# Designing a minibinder for a bacterial tetrapyrrole methylase domain-containing protein

A binder at this site has to satisfy two kinds of chemistry at once. The target, a bacterial tetrapyrrole methylase domain-containing protein, presents strand backbone that needs hydrogen-bond partners alongside a surface of mixed hydrophobic and charged side chains. Any polar group that gives up its water on binding needs something in return. All structures and outcomes here are computed, so read every effect on binding as a prediction.

Target sequence: MKNNNEGRLTIISLPIGNLKDITIRALEELESSDLIFCEDTRTTIKLLNHYNIKNKLMSYHEHSDVKTRKFIIDEIENGKNVSLVSDASTPLFQTLVIN

Starting 84-residue minibinder: DDLDEEIEELYNEIQELIEEIQKLAKGKFKNFLFHNFIFAFDHDHDHDHDHDFDHRLYYLQIRAQFFAPIKTLRQFLRDLKALQ

Backbone model:
Amino acid sequence: MKNNNEGRLTIISLPIGNLKDITIRALEELESSDLIFCEDTRTTIKLLNHYNIKNKLMSYHEHSDVKTRKFIIDEIENGKNVSLVSDASTPLFQTLVIN
Amino acid sequence: DDLDEEIEELYNEIQELIEEIQKLAKGKFKNFLFHNFIFAFDHDHDHDHDHDFDHRLYYLQIRAQFFAPIKTLRQFLRDLKALQ
């Protein structure tokens, strides 16, 4: 399926509030990726550390500078397997859940 | 019910965004031909709803897990378009 020169983008939607809800498939993809981008590195690094996943982690969001936003695309174009993580820790959801 | 329809609409939006990203990447980048999407919440571990399970909270969690990647996909699509 995958060619040596083809990059891959995998979008991973993380569980909300409980790291134990993450699937084995998601953990395998995070571990096998060449690079992980996420909106909030603080949340994602906690998950990676909990599961002892050693991988490069960078932030990616609309307020990142242009070079950072271009870098994710360049890595895929260069044949890298990239995971882009979105977490569901939005302020609205946290308000509804907490109290 | 209305919540099931909302989840399906969010899923369809995700699929539409993925298709648009794949189309643009295929036409613009020769080395960007594959795209995959993984929901990382555990349907298999949480497939049985017991007596104490808060179905409303679970539904809100699932909805947010569909909504969050839409934001991420839209941002990635914007960045992909900007590299024209």

In the starting model, binder residues 36 to 40 form backbone hydrogen bonds with the target's Leu9, Ile11 and Ser13. The binder's second helix lies against the target's Tyr60, Arg69, Ile73 and Leu84. Substitutions are always in the binder, and each variant is compared with the reference, meaning the best design so far.

## Variant 1: Phe76Met and Arg78Gly

With Phe76Met and Arg78Gly, the design is inferior by the score. Phe76 sits in the second helix and fills a hydrophobic patch formed by the target's Leu9, Ile72, Ile73, Ile76 and Leu84. Methionine reaches only Leu9. Arg78 hardly meets the target, so lost packing is the likelier cause, although glycine may also destabilize the helix.

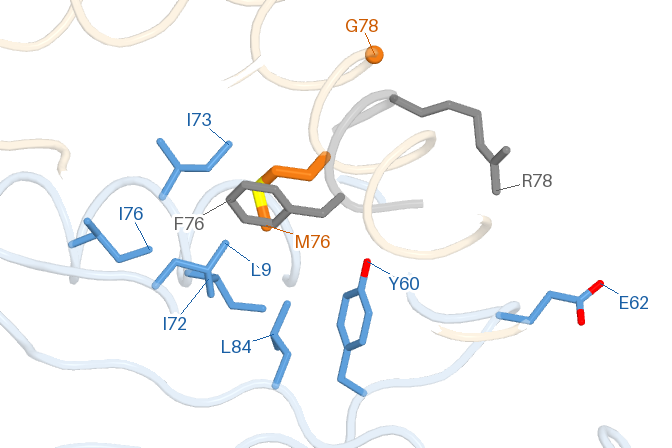
Phe76Met and Arg78Gly near the target's Leu9, Glu62, Ile73 and Ile76, with old side chains gray, new ones orange and target residues blue. Only one of the repeated predictions is pictured each time, with dashes for its possible hydrogen bonds; some don't hold up in repeat predictions, and the text doesn't count them.

## Variant 2: Leu73Val and Asp79Thr

The pair Leu73Val and Asp79Thr also scores as inferior. In the second helix, valine preserves Leu73's contact with the target's Ile11. Asp79 hydrogen-bonds to the target's Tyr60 and forms a salt bridge with its Arg69; threonine hydrogen-bonds to both but has no charge. Several backbone bonds along the binder's strand disappear too, so the salt bridge may be only part of the cost.

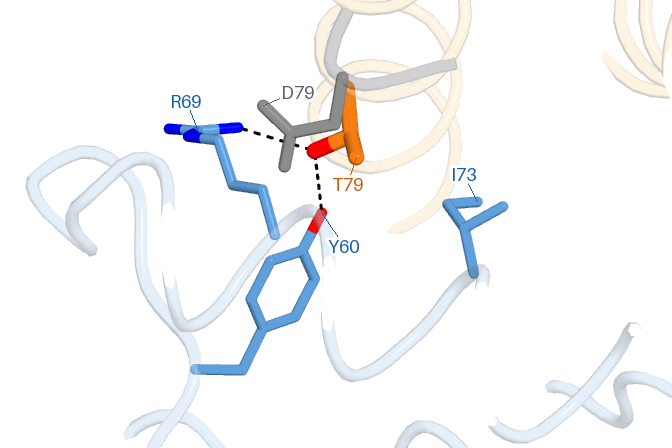
Asp79Thr beside the target's Tyr60, Arg69 and Ile73.

## Variant 3: His35Arg, Phe37Asn, Ala40Leu and Leu80Lys

Combining His35Arg, Phe37Asn, Ala40Leu and Leu80Lys gives an inferior score. The binder shifts, and loop position 35 moves from the target's Leu9 to Thr10. In the strand, Asn37 loses the packing on target Ile11, and Leu40 loses the backbone bond to target Ser13. Lys80 gives up leucine's contact with target Ile73. Any of these losses could contribute.

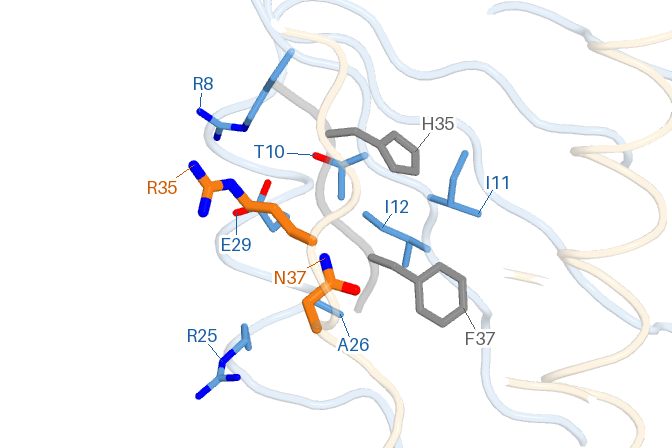
Phe37Asn and His35Arg near the target's Thr10, Ile11 and Ala26, with the old binder overlaid on the new pose.

## Variant 4: Leu33Ile and Asp79Gly

Leu33Ile with Asp79Gly is inferior to the reference by the score. Loop residue 33 goes from marginal contact to packing on the target's Glu6 and making a backbone bond with its Leu9. Glycine, however, removes the carboxylate that engages the target's Tyr60 and Arg69, and it suits a helix poorly. That, along with lost strand bonds as the pose shifts, plausibly outweighs the gain.

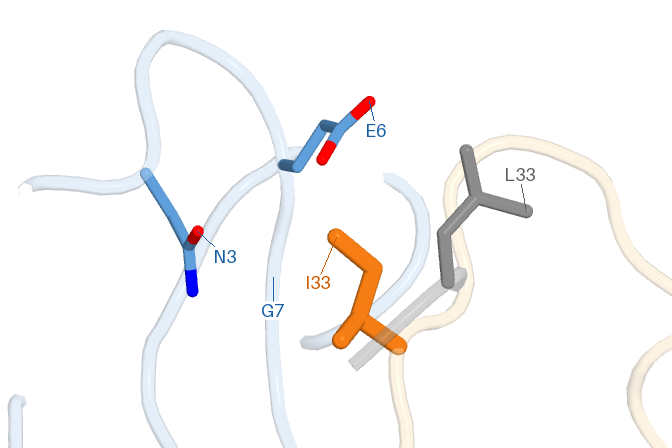
Leu33Ile near the target's Asn3, Glu6 and Gly7.

## Variant 5: Asp42Gly, Gln65Glu and Phe76Trp

For Asp42Gly, Gln65Glu and Phe76Trp together, the score is inferior. Gly42 gains a backbone bond to the target's Asp21, and Glu65 adds a contact with its Pro15 and a hydrogen bond to its Ile16 backbone. Trp76 keeps the target's Leu9, Ile72 and Leu84 but misses Ile73 and Ile76. The larger ring covers less of the patch, suggesting that shape matters more than bulk.

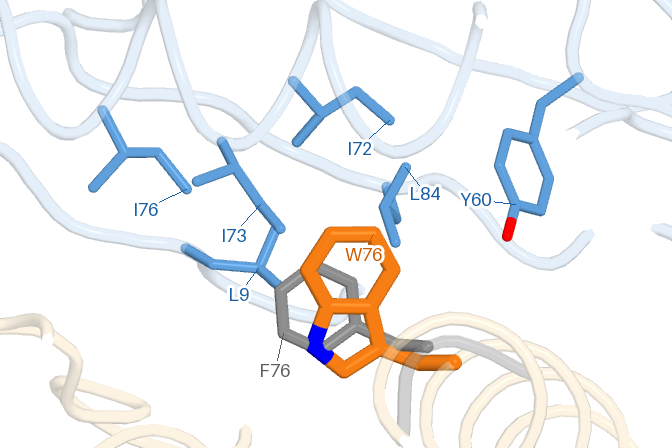
Phe76Trp among the target's Leu9, Ile72, Ile73, Ile76 and Leu84.

## Variant 6: Asn36Gln and Pro69Gln

Asn36Gln plus Pro69Gln leaves the score about level, so the reference stays. Position 36 loses its backbone bonds to the target's Leu9 and Ile11, while the binder's Phe37 picks up one with Ile11. Gln69 hydrogen-bonds to the target's Ser13, where proline only packed. The strand apparently can slide and exchange partners at little net cost.

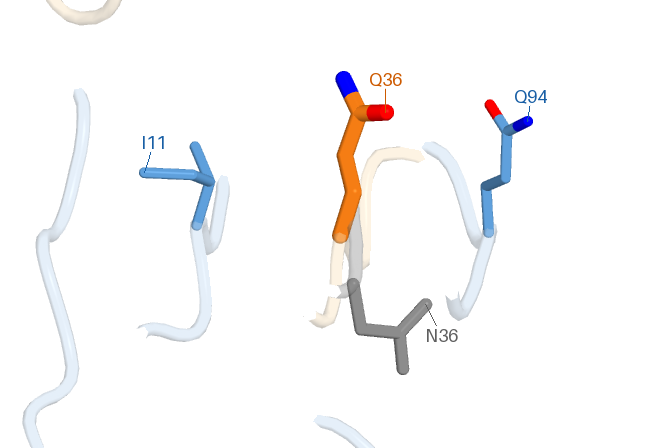
Asn36Gln near the target's Ile11 and Gln94, with the old binder overlaid on the new pose.

## Variant 7: Phe37Tyr, Gln65Glu and Phe76His

Phe37Tyr, Gln65Glu and Phe76His produce a design that is inferior by the score. It adopts a different pose. Tyr37 leaves the target's Ile11 for Pro15 and Thr23, and Glu65 only grazes the target. His76 abandons the hydrophobic patch for the target's Ile11, Ser13 and Ser86. A smaller, polar ring may anchor the helix poorly, though the rearrangement obscures individual effects.

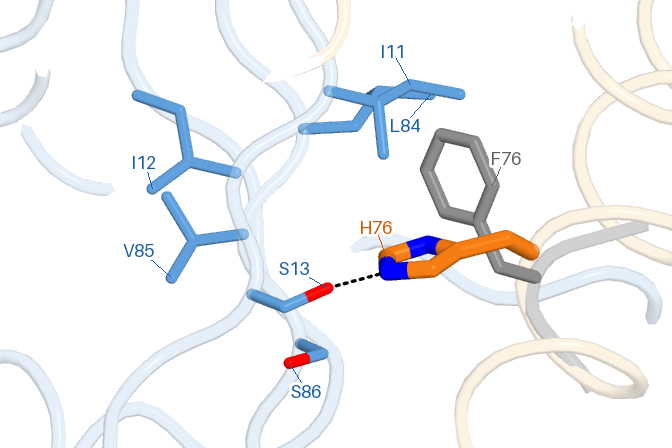
Phe76His near the target's Ile11, Ser13 and Ser86, with the old binder overlaid on the new pose.

## Variant 8: Phe29Asn, Ala64Leu and Gln75Tyr

The combination of Phe29Asn, Ala64Leu and Gln75Tyr scores about the same as the reference and is not kept. Asn29 loses the loop's packing on the target's Ile73 and Glu77. In the second helix, Leu64 touches target Phe93 just as alanine does, while Tyr75 adds target His61 to the existing Tyr60 and Glu62 contacts. The loss and the gain may cancel.

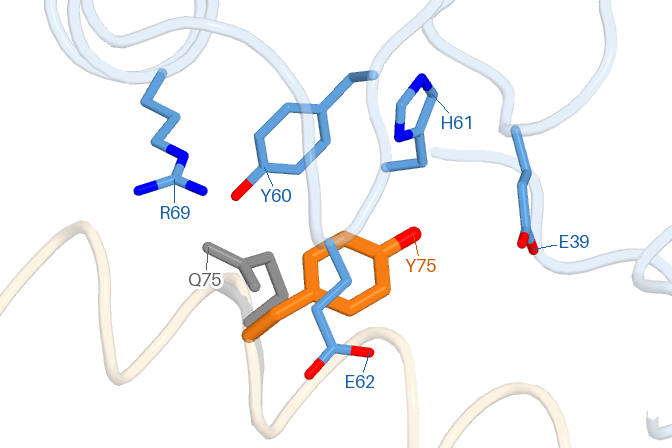
Gln75Tyr beside the target's Tyr60, His61 and Glu62.

## Variant 9: Lys30Ser and Phe37Met

Lys30Ser and Phe37Met make no real difference to the score. Loop position 30 is peripheral with either side chain. Met37 gives up the ring's packing on the target's Ile11 and merely brushes Ser13, which suggests that this aromatic contact is dispensable in the starting design.

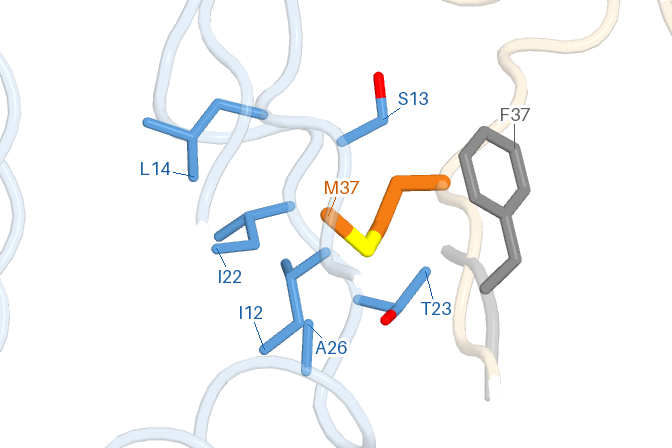
Phe37Met near the target's Ile12, Ser13 and Thr23, with the old binder overlaid on the new pose.

## Variant 10: Phe32Tyr and Ala68Leu

With Phe32Tyr and Ala68Leu, the score is again essentially unchanged. Tyr32 retains the loop's packing on the target's Leu9 and Ile76, so the added hydroxyl seems tolerated. Leu68 reaches the target's Asp87, which alanine scarcely touches, but a carboxylate offers leucine little hydrophobic surface. The pose shifts, and the starting design remains the reference.

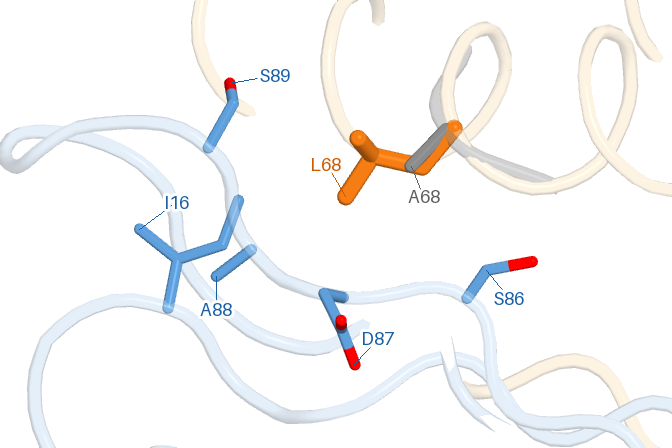
Ala68Leu beside the target's Ser86, Asp87 and Ala88.

## Variant 11: Ala40Ile and Gln75Met

Ala40Ile with Gln75Met is superior by the score and becomes the reference. Met75 packs on the target's Tyr60, His61 and Glu62, adding His61 to glutamine's contacts; its flexible, nonpolar chain plausibly suits those rings. Position 40 loses its contacts with the target's Ser13 and Ile22.

The strand also slides, leaving the binder's Phe37 where Ile38 was, against the target's Thr10, Arg25, Ala26 and Glu29. Either substitution, or the resulting shift, could account for the gain.

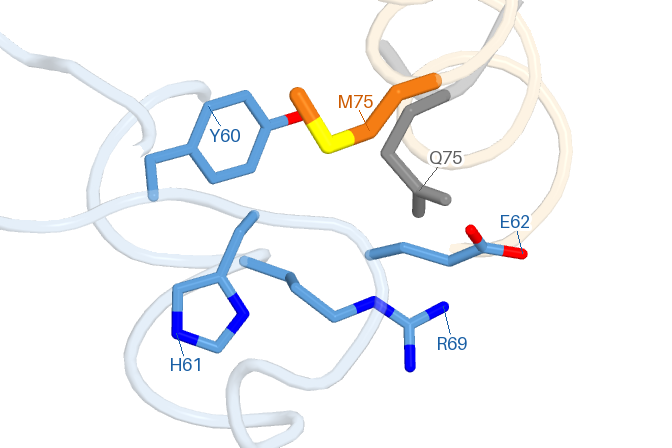
Gln75Met beside the target's Tyr60, His61 and Glu62.

## Variant 12: Ile38Met, Arg63Lys and Leu73Ser

Ile38Met, Arg63Lys and Leu73Ser together are far inferior by the score. Ile38 and Leu73 both pack on the target's Ile11 in the new reference. Met38 has no stable contact and Ser73 barely reaches Ile11, while position 63 stays away from the target throughout. Uncovering that hydrophobic side chain is a plausible cause, compounded by lost loop contacts as the binder moves.

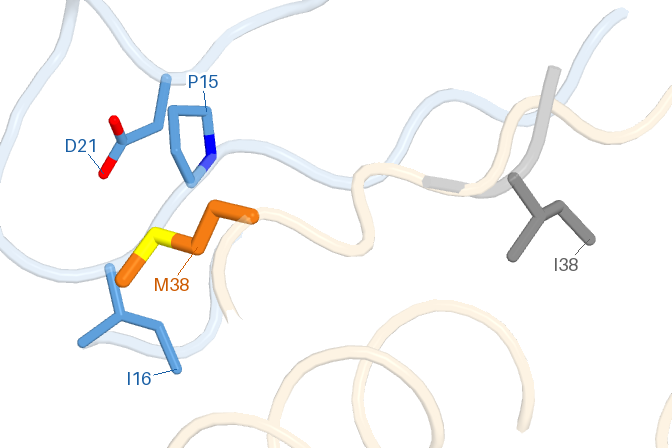
Ile38Met with the target's Pro15, Ile16 and Asp21, and the old binder overlaid on the new pose.

## Variant 13: Phe39Leu and Phe41Gln

Phe39Leu and Phe41Gln score on a par with the reference and are not carried forward. Leu39 keeps the target's Pro15 but loses its Asp21 and the hydrogen bond to its Ser13. Gln41 replaces ring packing on Asp21 with a hydrogen bond, a reasonable exchange beside a carboxylate. This end of the strand seems to tolerate the loss of both rings.

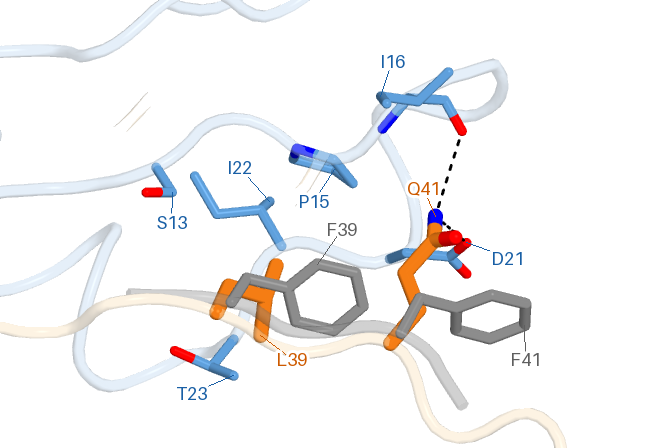
Phe39Leu and Phe41Gln near the target's Ser13, Pro15 and Asp21.

## Variant 14: Asp79Phe and Leu83Asp

The score for Asp79Phe with Leu83Asp is far inferior. Phe79 lies against the target's Arg69 but forms neither the salt bridge nor the hydrogen bond to target Tyr60. Near the binder's C-terminus, Asp83 still touches target Ile73 and turns leucine's packing on target Lys70 into a salt bridge. This more peripheral ion pair apparently cannot replace the one lost.

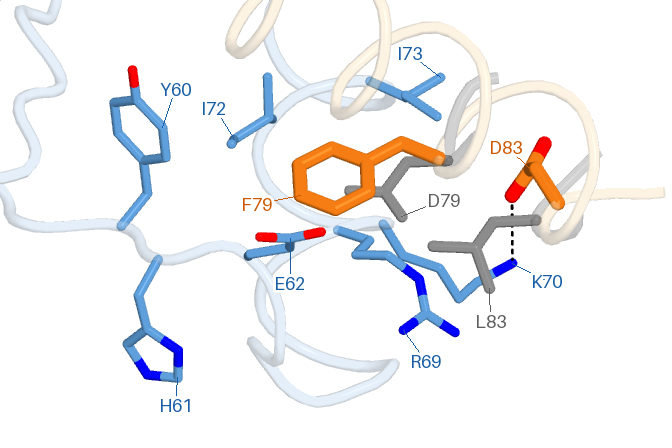
Asp79Phe and Leu83Asp near the target's Tyr60, Arg69, Lys70 and Ile73.

## Variant 15: Phe41Tyr and Asp79Asn

Phe41Tyr paired with Asp79Asn comes out inferior by the score. Asparagine is close to aspartate in shape and keeps the hydrogen bond to the target's Tyr60, but it cannot form a salt bridge with Arg69. That suggests the charge itself matters. The comparison is imperfect because Tyr41 also loses contact with target Asp21 and the pose shifts.

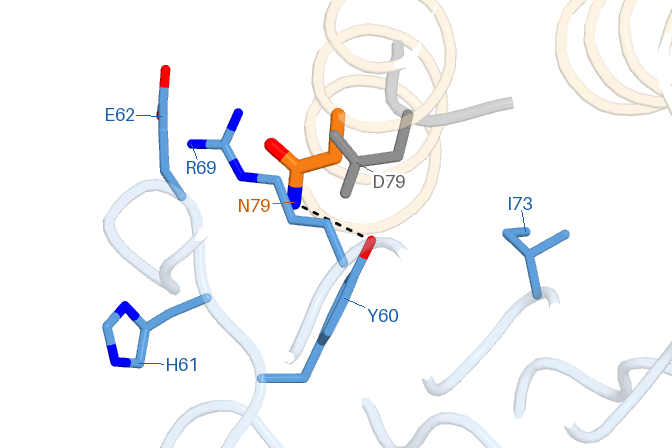
Asp79Asn beside the target's Tyr60 and Arg69.

## Variant 16: Ile38Ala, Ala64Tyr and Asp79Phe

Ile38Ala, Ala64Tyr and Asp79Phe yield a far inferior score. The complex cannot be modeled with confidence, so the new contacts are unknown. The substitutions shorten a side chain that covers the target's Ile11, add bulk beside its Phe93 and remove the charged partner of its Arg69. Their separate effects cannot be resolved.

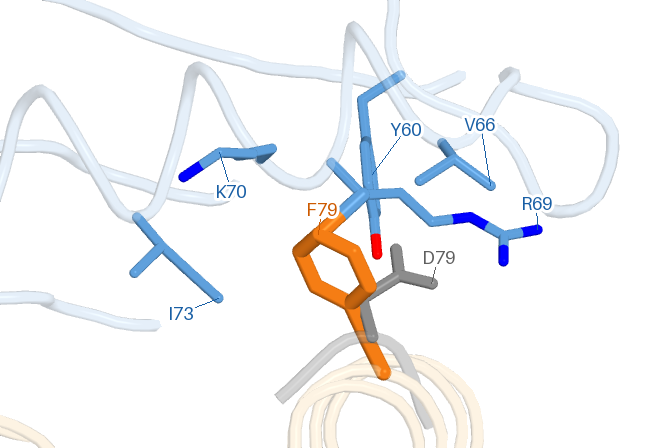
Asp79Phe with the target's Tyr60, Arg69 and Ile73.

## Variant 17: Leu33Lys, Phe37Ile, Lys71Arg and Leu83Phe

With Leu33Lys, Phe37Ile, Lys71Arg and Leu83Phe, the design is superior by the score, and all four enter the reference. Lys33 keeps leucine's contacts and adds a salt bridge to the target's Glu6. Ile37 touches less than phenylalanine does, retaining target Thr10 and the backbone bond to Ile11, while the binder's Phe39 reaches target Ala26.

Arg71 preserves the salt bridge to target Glu39, and its branched guanidinium group adds a hydrogen bond to the backbone of target Asp87. Phe83 trades target Ile73 for Val66 and Arg69 while keeping Lys70, probably resting its ring on their nonpolar portions. No single substitution can be credited.

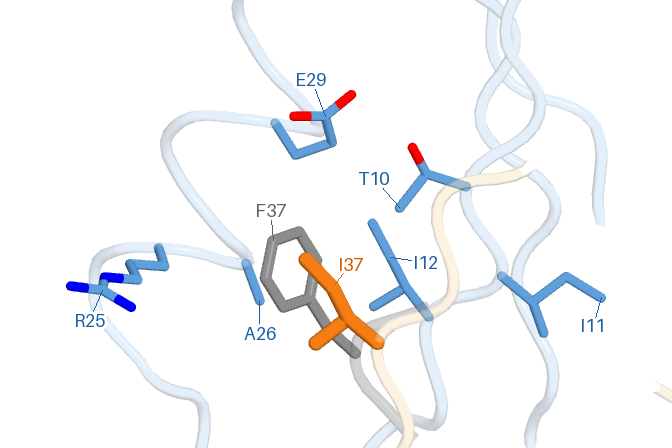
Phe37Ile near the target's Thr10, Ile11, Arg25 and Ala26.

## Variant 18: Phe34Lys, Ile38Asp and His43Tyr

Phe34Lys, Ile38Asp and His43Tyr prove superior by the score, giving a new reference. Lys34 relinquishes packing on the target's Leu9 and Ile11, and position 43 makes no lasting contact before or after. Ile38 only skims the target in the previous reference, whereas Asp38 forms salt bridges with its Arg8 and Arg25, plus backbone bonds with Leu9 and Ile11.

The strand has moved again, placing the binder's Ile40 against the target's Thr10, Ile12, Arg25, Ala26 and Glu29, and Lys33 loses its salt bridge. A carboxylate between two arginines is an attractive explanation for the gain, though Ile38Asp is not tested alone.

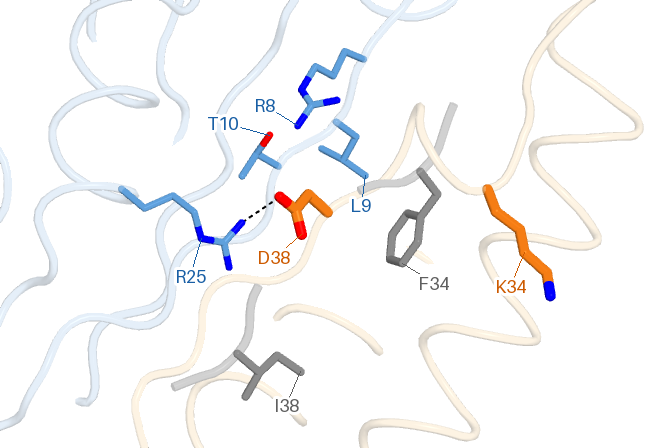
Ile38Asp and Phe34Lys near the target's Arg8, Leu9, Thr10 and Arg25, with the old binder overlaid on the new pose.

## Variant 19: Lys28Thr, Phe29Lys, Asp38Tyr and Ile40Met

The set Lys28Thr, Phe29Lys, Asp38Tyr and Ile40Met is far inferior by the score. Thr28, at the end of the first helix, loses the salt bridge to the target's Glu77. Lys29 loses packing on the target's Ile73, Ile76 and Glu77. Tyr38 keeps the backbone bonds but neither arginine salt bridge, and Met40 keeps the packing but not the backbone bond to target Ser13. The loss of charge pairing probably contributes heavily.

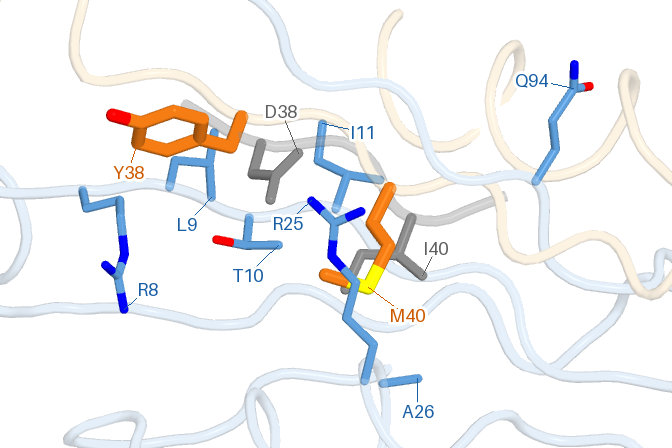
Ile40Met and Asp38Tyr near the target's Arg8, Thr10, Arg25 and Ala26.

## The final design

Variant 18 is the best overall. It is far superior to the starting design by the score and has a confidently predicted interface. It carries Leu33Lys, Phe34Lys, Phe37Ile, Ile38Asp, Ala40Ile, His43Tyr, Lys71Arg, Gln75Met and Leu83Phe.

Final sequence: DDLDEEIEELYNEIQELIEEIQKLAKGKFKNFKKHNIDFIFDYDHDHDHDHDFDHRLYYLQIRAQFFAPIRTLRMFLRDLKAFQ

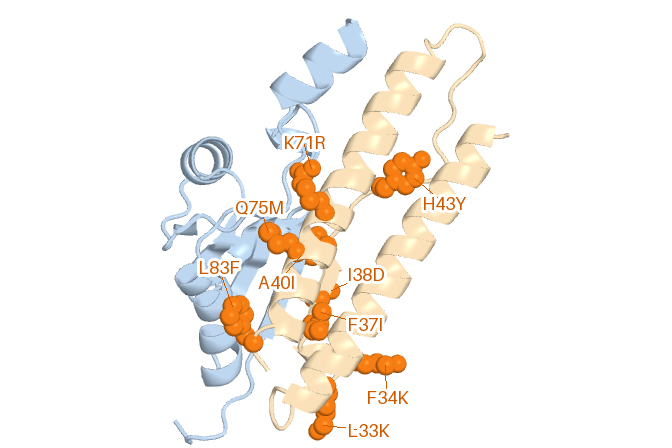
The final complex, with the target pale blue, the binder pale orange and side chains that differ from the start shown as orange spheres.

## What this target wants from a binder

The predictions favor a strand paired with the target's Leu9, Ile11 and Ser13. In the final arrangement, binder position 38 supplies a carboxylate to the target's Arg8 and Arg25, and position 40 supplies a branched hydrophobic side chain beside its Ile12 and Ala26. Because the strand slides, check where each side chain lands after a substitution.

On the second helix, the models favor Phe76 in the hydrophobic patch, Leu73 on the target's Ile11, and Asp79 facing its Tyr60 and Arg69. Every variant that replaces one of these three is inferior, although each also carries other substitutions. Supporting contacts come from the binder's Arg71 at target Glu39, Met75 at target Tyr60 and His61, and Phe83 at target Val66 and Lys70. The binder's Lys28 and Phe29 cover target Ile73 and Glu77.

The predictions argue against removing the negative charge at binder position 79, or at 38 once it meets the arginines. They also disfavor shrinking Leu73 or replacing Phe76 with a side chain that is more flexible, larger or more polar.